Engineer: How does the starting minibinder sit on its target, a bacterial desulfoferrodoxin ferrous iron-binding domain-containing protein?

Target: MELLSGDKISNNNRAANMLRTVFYVCPVCSNVIPAAGQAAISCCGISLPQLEPEEMNGEHMVRIEAVEDEQFVTLDHPMSKTHFISFIAWVSGDRVELVKLYPEVNAQCRLHMRGHGYLYLYCNRHGLMRKRL

Starting design: GDDEDFEELYERLMRLIDELARRGMRKIARRLRRMLEGFDPKSPSFRRWFRWYAAYFEEELRRRRRQ

The two are predicted to dock like this:
């Protein structure tokens, strides 16, 4: 829903629970913007729609291994310039931890996944996906 | 209507991308073309994302013609 007829659109106190985090990606510069709820976002002179996550599936399923006080997240996925995972993020009630990934590195990162939340990943061919944990 | 199939959306976007390039918005046109060429049509969220941008840029082009 872009705008409601007759309603004033404003940011309000949405930061009370980070589980409401949404993501925007700029098609021009590849900027990744997490926000604590839907917002009017522009980048590079254009408006950005909110990304809508899909359920994480077999070819994008991750493996998670505890290593000391971190969680080591990996997956078998291309990381070429034309097909790669561009970020992985952990979102809980009070935290968002986003790791930006680039072509020609492994599809992996370390996160501090405490409590319950959502693990997101963004593939430049398949979009935003998440898994509830 | 709102149930535009992917082939129709793809053709709509290709025409739009060409028009954006003709209007001098070459960087966004090139980026959208690359994304569309690599896009997996089985991604419903990406289909909605592309449909959103098709409408967005059609309105932007209409606004600019009135300038």
């Amino acid at each position: 829903m872009e705008l409601l007829s007759g309603d004033k659109i404003s940011n309000n106190n949405r930061a009370a629970n980070m589980l409401r985090t949404v993501f925007y990606v700029c098609p021009v510069c590849s900027n990744v913007i997490p926000a604590a709820g839907q917002a009017a976002i522009s980048c590079c002179g254009i408006s950005l729609p909110q990304l809508e996550p899909e359920e994480m599936n077999g070819e994008h399923m991750v493996r998670i291994e505890a290593v000391e006080d971190e969680q080591f997240v990996t997956l078998d996925h291309p990381m070429s310039k034309t097909h790669f995972i561009s970020f992985i993020a952990w979102v809980s009630g009070d935290r968002v931890e986003l790791v930006k990934l680039y072509p020609e590195v492994n599809a992996q990162c370390r996160l501090h996944m405490r409590g319950h939340g959502y693990l997101y990943l963004y593939c430049n061919r398949h979009g935003l996906m998440r898994k509830r944990l | 209507g709102d149930d535009e199939d992917f082939e129709e959306l793809y053709e709509r976007l290709m025409r739009l991308i060409d028009e954006l390039a003709r209007r001098g918005m070459r960087k966004i046109a090139r980026r959208l073309r690359r994304m569309l060429e690599g896009f997996d049509p089985k991604s419903p969220s990406f289909r909605r994302w592309f449909r959103w941008y098709a409408a967005y840029f059609e309105e932007e082009l209409r606004r600019r013609r009135r300038q």

Analyst: All structures and outcomes here are computed, and none is measured. The binder's second helix lies against target Pro27 and Val28. The following loop meets target Arg125 and His126. The third helix sets aromatic side chains along target Ile46, Ser47 and Pro49, while binder Arg48 pairs with target Glu52.

Engineer: The first trial takes binder Trp52 to Val. Is it predicted to bind more strongly?

Analyst: No, it's predicted to be far weaker. Tryptophan rests on target Ser47 and Pro49, probably beyond a small valine's reach. The variant has no reliable pose, so its contacts are uncertain.

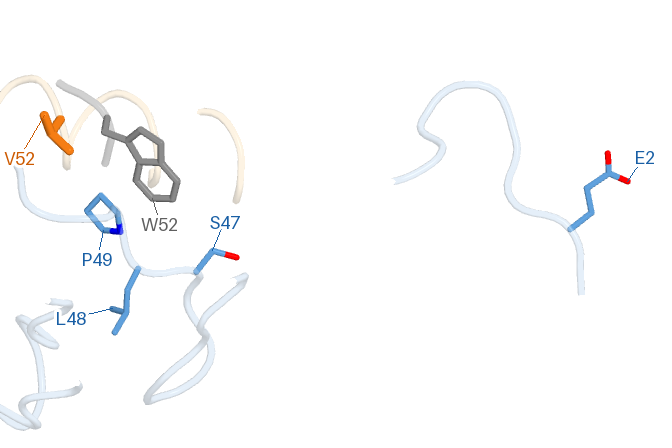
Trp52 to Val near target Ser47, Leu48 and Pro49, with the old side chain gray, the new orange and target residues blue. Only one of the repeated predictions is pictured each time, with dashes for its possible hydrogen bonds; only those that persist from model to model count as bonds in the text.

Engineer: Does binder Gly38 to Gln enhance modelled binding?

Analyst: Yes, it's enhanced in the prediction. Glycine only grazes target Arg125, whereas glutamine touches target Thr82 and hydrogen-bonds to Asn124. Its amide seems to reach a polar partner that glycine cannot. This becomes the incumbent, the best design so far.

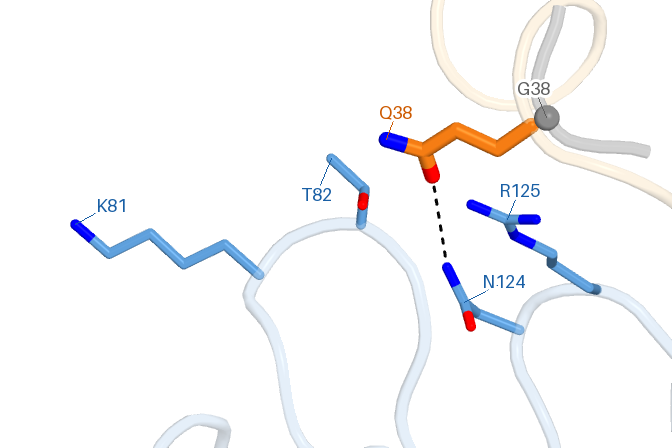
Gly38 to Gln near target Thr82, Asn124 and Arg125.

Engineer: Any benefit from binder Trp52 to Phe?

Analyst: None, it's a predicted liability. Phenylalanine still meets target Ser47 and Pro49, but its smaller ring may cover them less fully. Binder Ser45 also loses its backbone hydrogen bond to target Glu54.

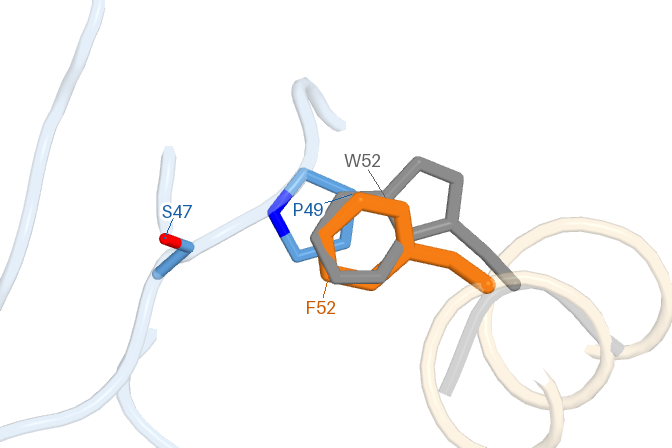
Trp52 to Phe beside target Ser47 and Pro49.

Engineer: If we take binder Arg48 to Ser, do we lose predicted affinity?

Analyst: Yes, computed affinity falls. In the incumbent, arginine forms salt bridges with target Glu52 and Glu54. Serine, short and neutral, makes no lasting contact, suggesting this acidic patch favors a long, positive side chain.

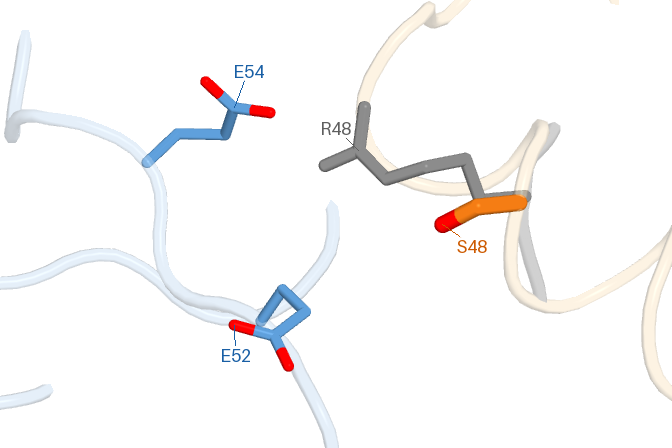
Arg48 to Ser near target Glu52 and Glu54.

Engineer: Is binder Arg48 to Tyr expected to bind more strongly?

Analyst: No, it's modelled as weaker. Tyrosine leans on target Glu52 and hydrogen-bonds to the backbone of target Gln50, which apparently can't replace the charge pairing.

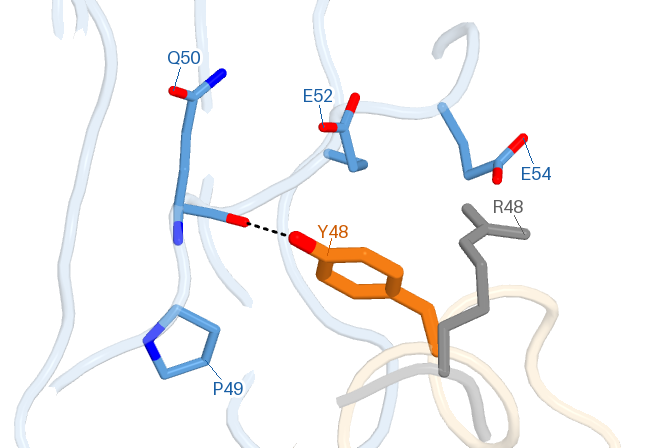
Arg48 to Tyr near target Gln50, Glu52 and Glu54.

Engineer: Does binder Arg31 to Leu enhance predicted binding?

Analyst: No, it's essentially unaltered in the prediction. Leucine still touches target Val28 but gives up arginine's hydrogen bonds to target Ser30 and the Pro27 and Val28 backbone. Those bonds may be dispensable, or offset as binder Phe39 reaches target Pro27. The incumbent stays.

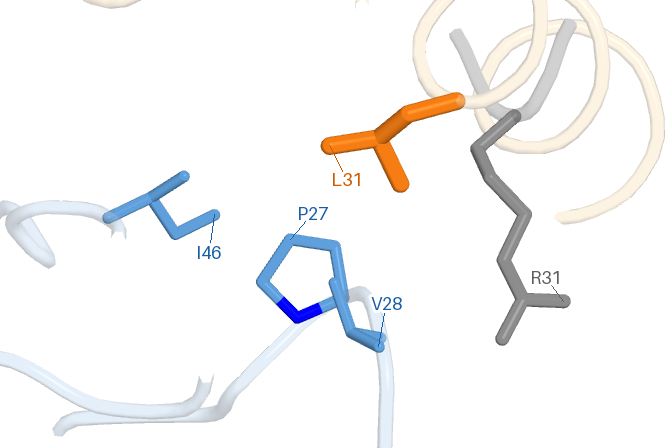
Arg31 to Leu near target Pro27 and Val28, with the old binder overlaid on the new pose.

Engineer: Any benefit from binder Arg48 to Ile?

Analyst: None, it's a large predicted liability. The salt bridges to target Glu52 and Glu54 vanish, and isoleucine finds no stable partner. A branched hydrocarbon probably suits carboxylates poorly.

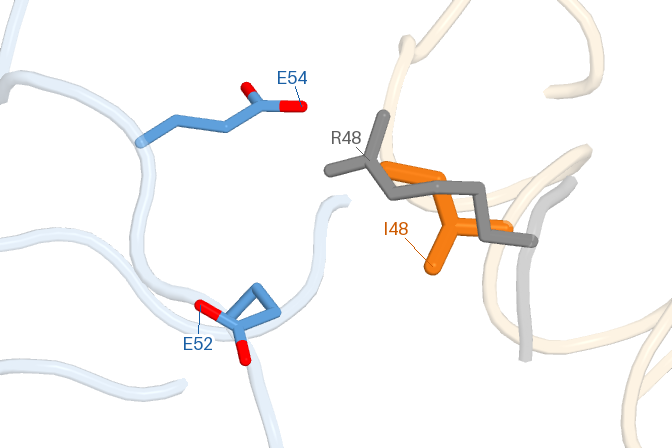
Arg48 to Ile near target Glu52 and Glu54.

Engineer: With binder Met35 to Phe, Phe46 to Leu and Arg48 to Ser, do we lose modelled affinity?

Analyst: Yes, predicted affinity drops. Binder Phe35 keeps methionine's contact with target Pro27, Leu46 only brushes target Arg125 and Gly127, and Ser48 forfeits the salt bridges. The serine mutation is unfavorable alone, so it may account for the drop.

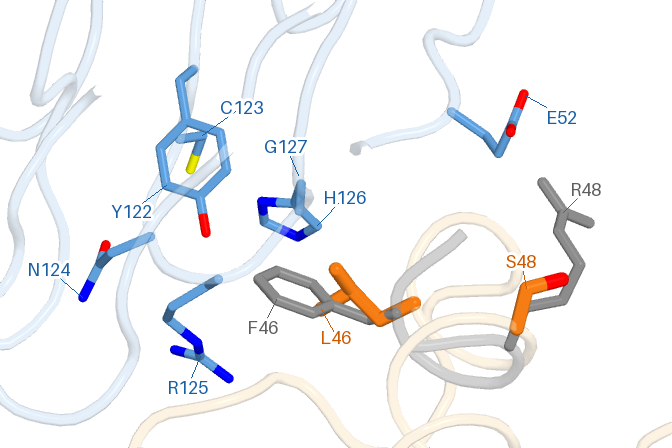
Phe46 to Leu and Arg48 to Ser near target Glu52 and Tyr122 through Gly127.

Engineer: Is binder Met35 to Phe, Phe46 to Leu and Trp49 to Met expected to bind more strongly?

Analyst: Yes, it's predicted to be stronger. Binder Phe35 now spans target Val25 and Pro27, a nonpolar patch suited to a ring. Binder Leu46 touches only target His126, where phenylalanine covered Asn124 through Gly127. Binder Met49 leaves tryptophan's contact with target Pro27 and skims Pro49 and Leu51. No mutation can take sole credit, and all three join Gln38 in the new incumbent.

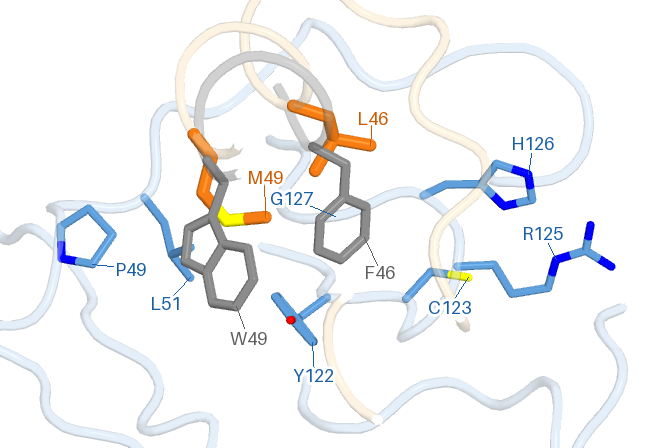
Phe46 to Leu and Trp49 to Met near target Pro49, Leu51 and His126.

Engineer: Do binder Ser43 to Gln, Leu46 to Ile and Tyr53 to Phe enhance computed binding?

Analyst: No, predicted binding is about the same. Each keeps its target partner: Glu54, His126 and Pro49, respectively. Binder Tyr53 makes no hydrogen bond to the target in the incumbent, so its hydroxyl may be expendable. The incumbent stays.

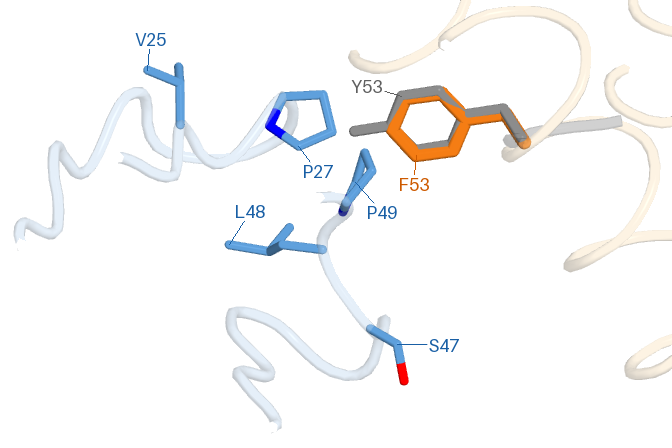
Tyr53 to Phe near target Pro27, Ser47 and Pro49.

Engineer: Any benefit from binder Ile28 to Phe, Ser43 to Asn and Trp52 to Phe?

Analyst: None, the predicted penalty is large. Binder Phe28 adds target Val28 to its Ile46 contact, Asn43 trades target Glu54 for a hydrogen bond to the His126 backbone, and Phe52 keeps tryptophan's partners. Binder Ser45 and Leu46 lose contacts, though the blame can't be apportioned.

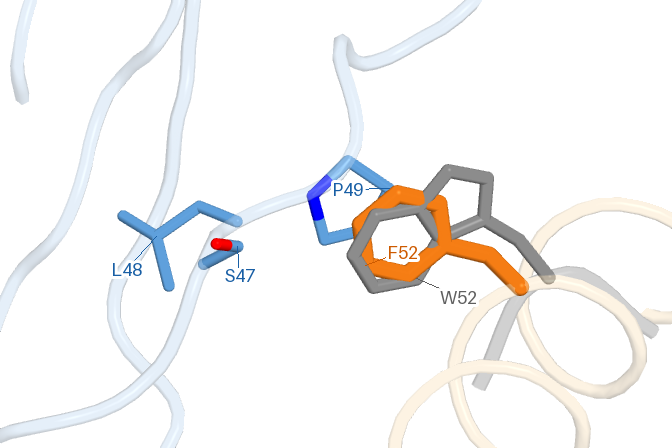
Trp52 to Phe beside target Ser47, Leu48 and Pro49.

Engineer: With only binder Trp52 to Phe on this incumbent, do we lose predicted affinity?

Analyst: Yes, computed affinity falls. Either ring touches target Ser47, Leu48 and Pro49, but binder Ser45 loses hydrogen bonds to target Glu52 and Glu54. The broader indole may help seat the whole helix.

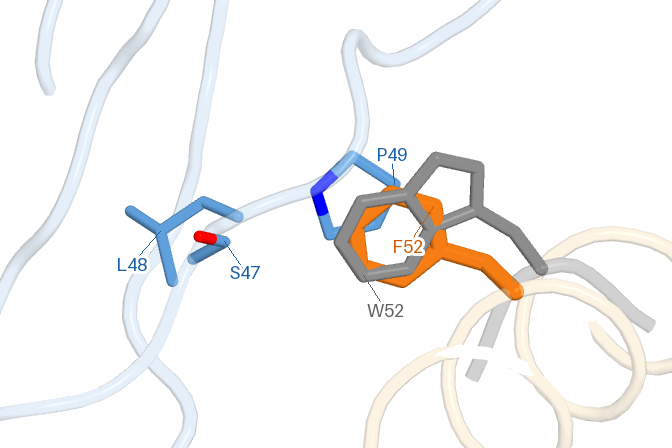
Trp52 to Phe against target Ser47 through Pro49.

Engineer: Is binder Phe35 to Leu, Leu46 to Phe and Trp52 to Phe expected to bind more strongly?

Analyst: No, it's modelled as far weaker. Binder Phe46 again covers target Asn124 through Gly127, and Phe52 keeps tryptophan's partners, but Leu35 loses target Val25. Wider contact at one position evidently doesn't rescue a set that includes the unfavorable Phe52.

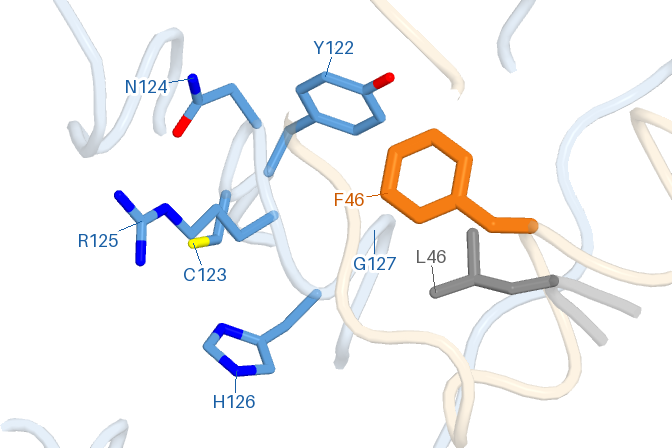
Leu46 to Phe beside target Asn124 through Gly127.

Engineer: Does binder Arg48 to Ser enhance this incumbent's predicted binding?

Analyst: No, the prediction is diminished. Serine hydrogen-bonds to target Glu52, but the salt bridge goes, as do binder Ser45's contacts with that glutamate. Polarity without charge seems insufficient.

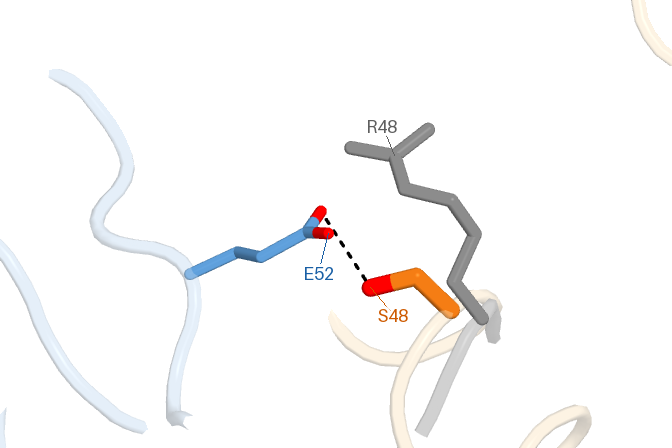
Arg48 to Ser beside target Glu52.

Engineer: Any benefit from binder Phe35 to Leu alone?

Analyst: None, it's a predicted liability. Leucine holds target Pro27 but loses Val25, and binder Ile28 leaves target Ile46. The ring probably fills this patch better.

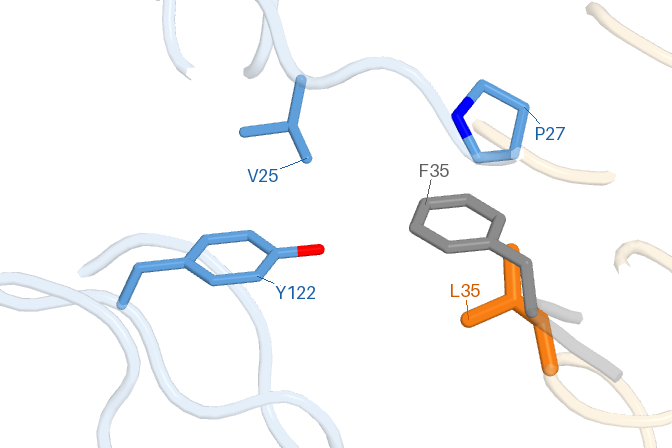
Phe35 to Leu near target Val25, Pro27 and Tyr122.

Engineer: With binder Arg31 to Ile, Phe39 to Tyr and Leu46 to Met, do we lose modelled affinity?

Analyst: Yes, predicted affinity falls sharply. Binder Ile31 adds target Pro27, and Met46 adds target Arg125 and Gly127. But Tyr39 scarcely meets target Arg125, where phenylalanine rested on it and Asn124, and binder Phe35 loses target Val25. Those losses may matter, though no mutation is isolated.

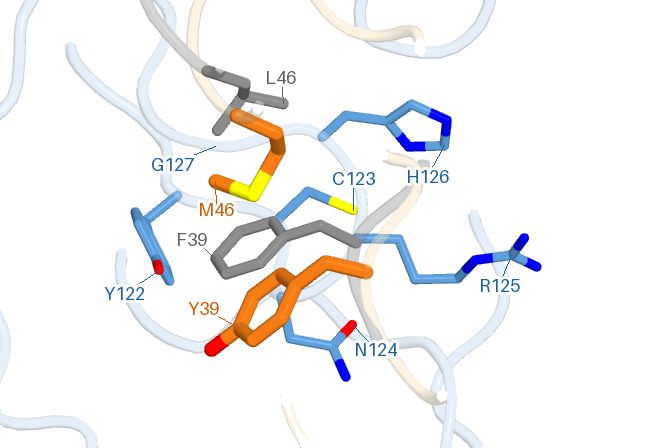
Leu46 to Met and Phe39 to Tyr near target Asn124 through Gly127.

Engineer: Is binder Lys27 to Arg, Arg31 to Met and Tyr56 to Glu expected to bind more strongly?

Analyst: No, it's predicted to bind about as well, so the incumbent stays. Binder Met31 keeps target Val28, while Arg27 only grazes it. Binder Glu56 gives up tyrosine's packing on target Ile46 and its hydrogen bond to the Ser47 backbone. The contacts don't readily explain this tolerance.

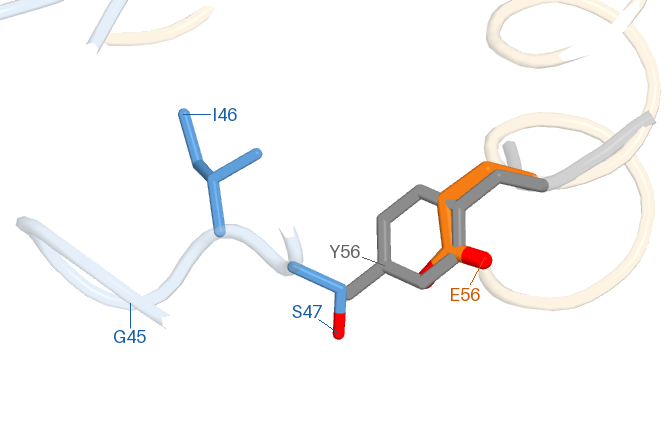
Tyr56 to Glu near target Gly45, Ile46 and Ser47.

Engineer: Do binder Arg31 to Tyr, Leu46 to Asn and Met49 to Phe enhance computed binding?

Analyst: No, predicted binding is greatly diminished. Binder Tyr31 keeps target Val28, and Phe49 settles on target Pro49 and Leu51. Binder Asn46 exchanges packing on target His126 for a hydrogen bond to the Arg125 backbone. Losing that nonpolar contact may hurt, but the pose also shifts, so the cause is unclear.

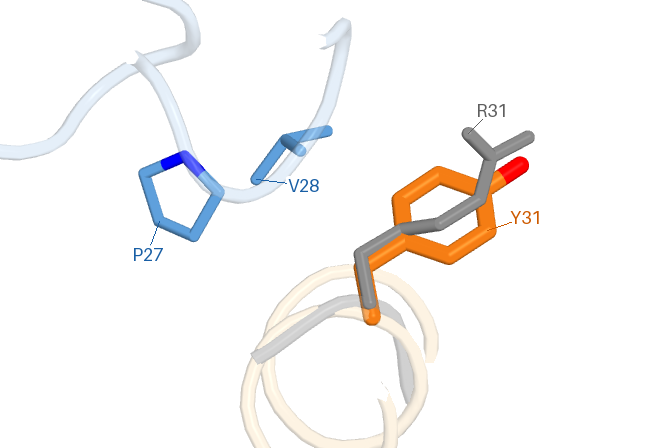
Arg31 to Tyr beside target Pro27 and Val28.

Engineer: Which design is best overall?

Analyst: The one carrying Gly38 to Gln, Met35 to Phe, Phe46 to Leu and Trp49 to Met. Its interface is confidently modelled, and it's predicted to bind far better than the start.

Final design: GDDEDFEELYERLMRLIDELARRGMRKIARRLRRFLEQFDPKSPSLRRMFRWYAAYFEEELRRRRRQ

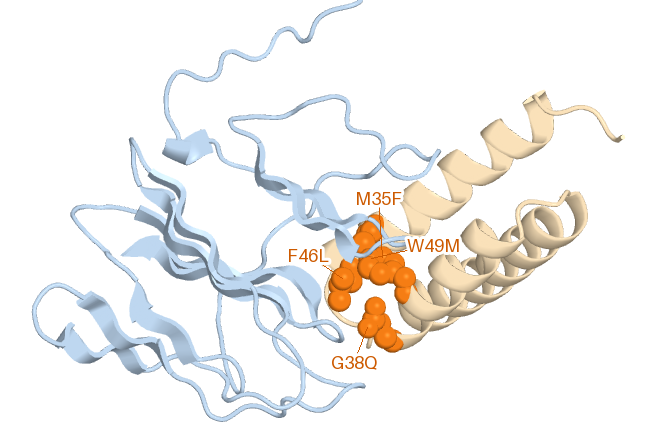
The final complex, with the target pale blue, the binder pale orange and side chains that differ from the start as orange spheres.

Engineer: What does this target want from a binder?

Analyst: The predictions favor a broad tryptophan at binder position 52 over target Ser47 through Pro49, and a positive arginine at 48 facing target Glu52. They also favor phenylalanine at 35 on target Val25 and Pro27, and glutamine at 38 reaching target Asn124.

With less certainty, they favor a nonpolar side chain at binder position 46 against target His126, and keeping binder Phe39 beside target Arg125. Binder position 31 accepts leucine, while 53 and 56 tolerate the changes tried in combination. They disfavor shrinking binder Trp52 or Phe35 and removing the charge of Arg48, even when the replacement still touches the target.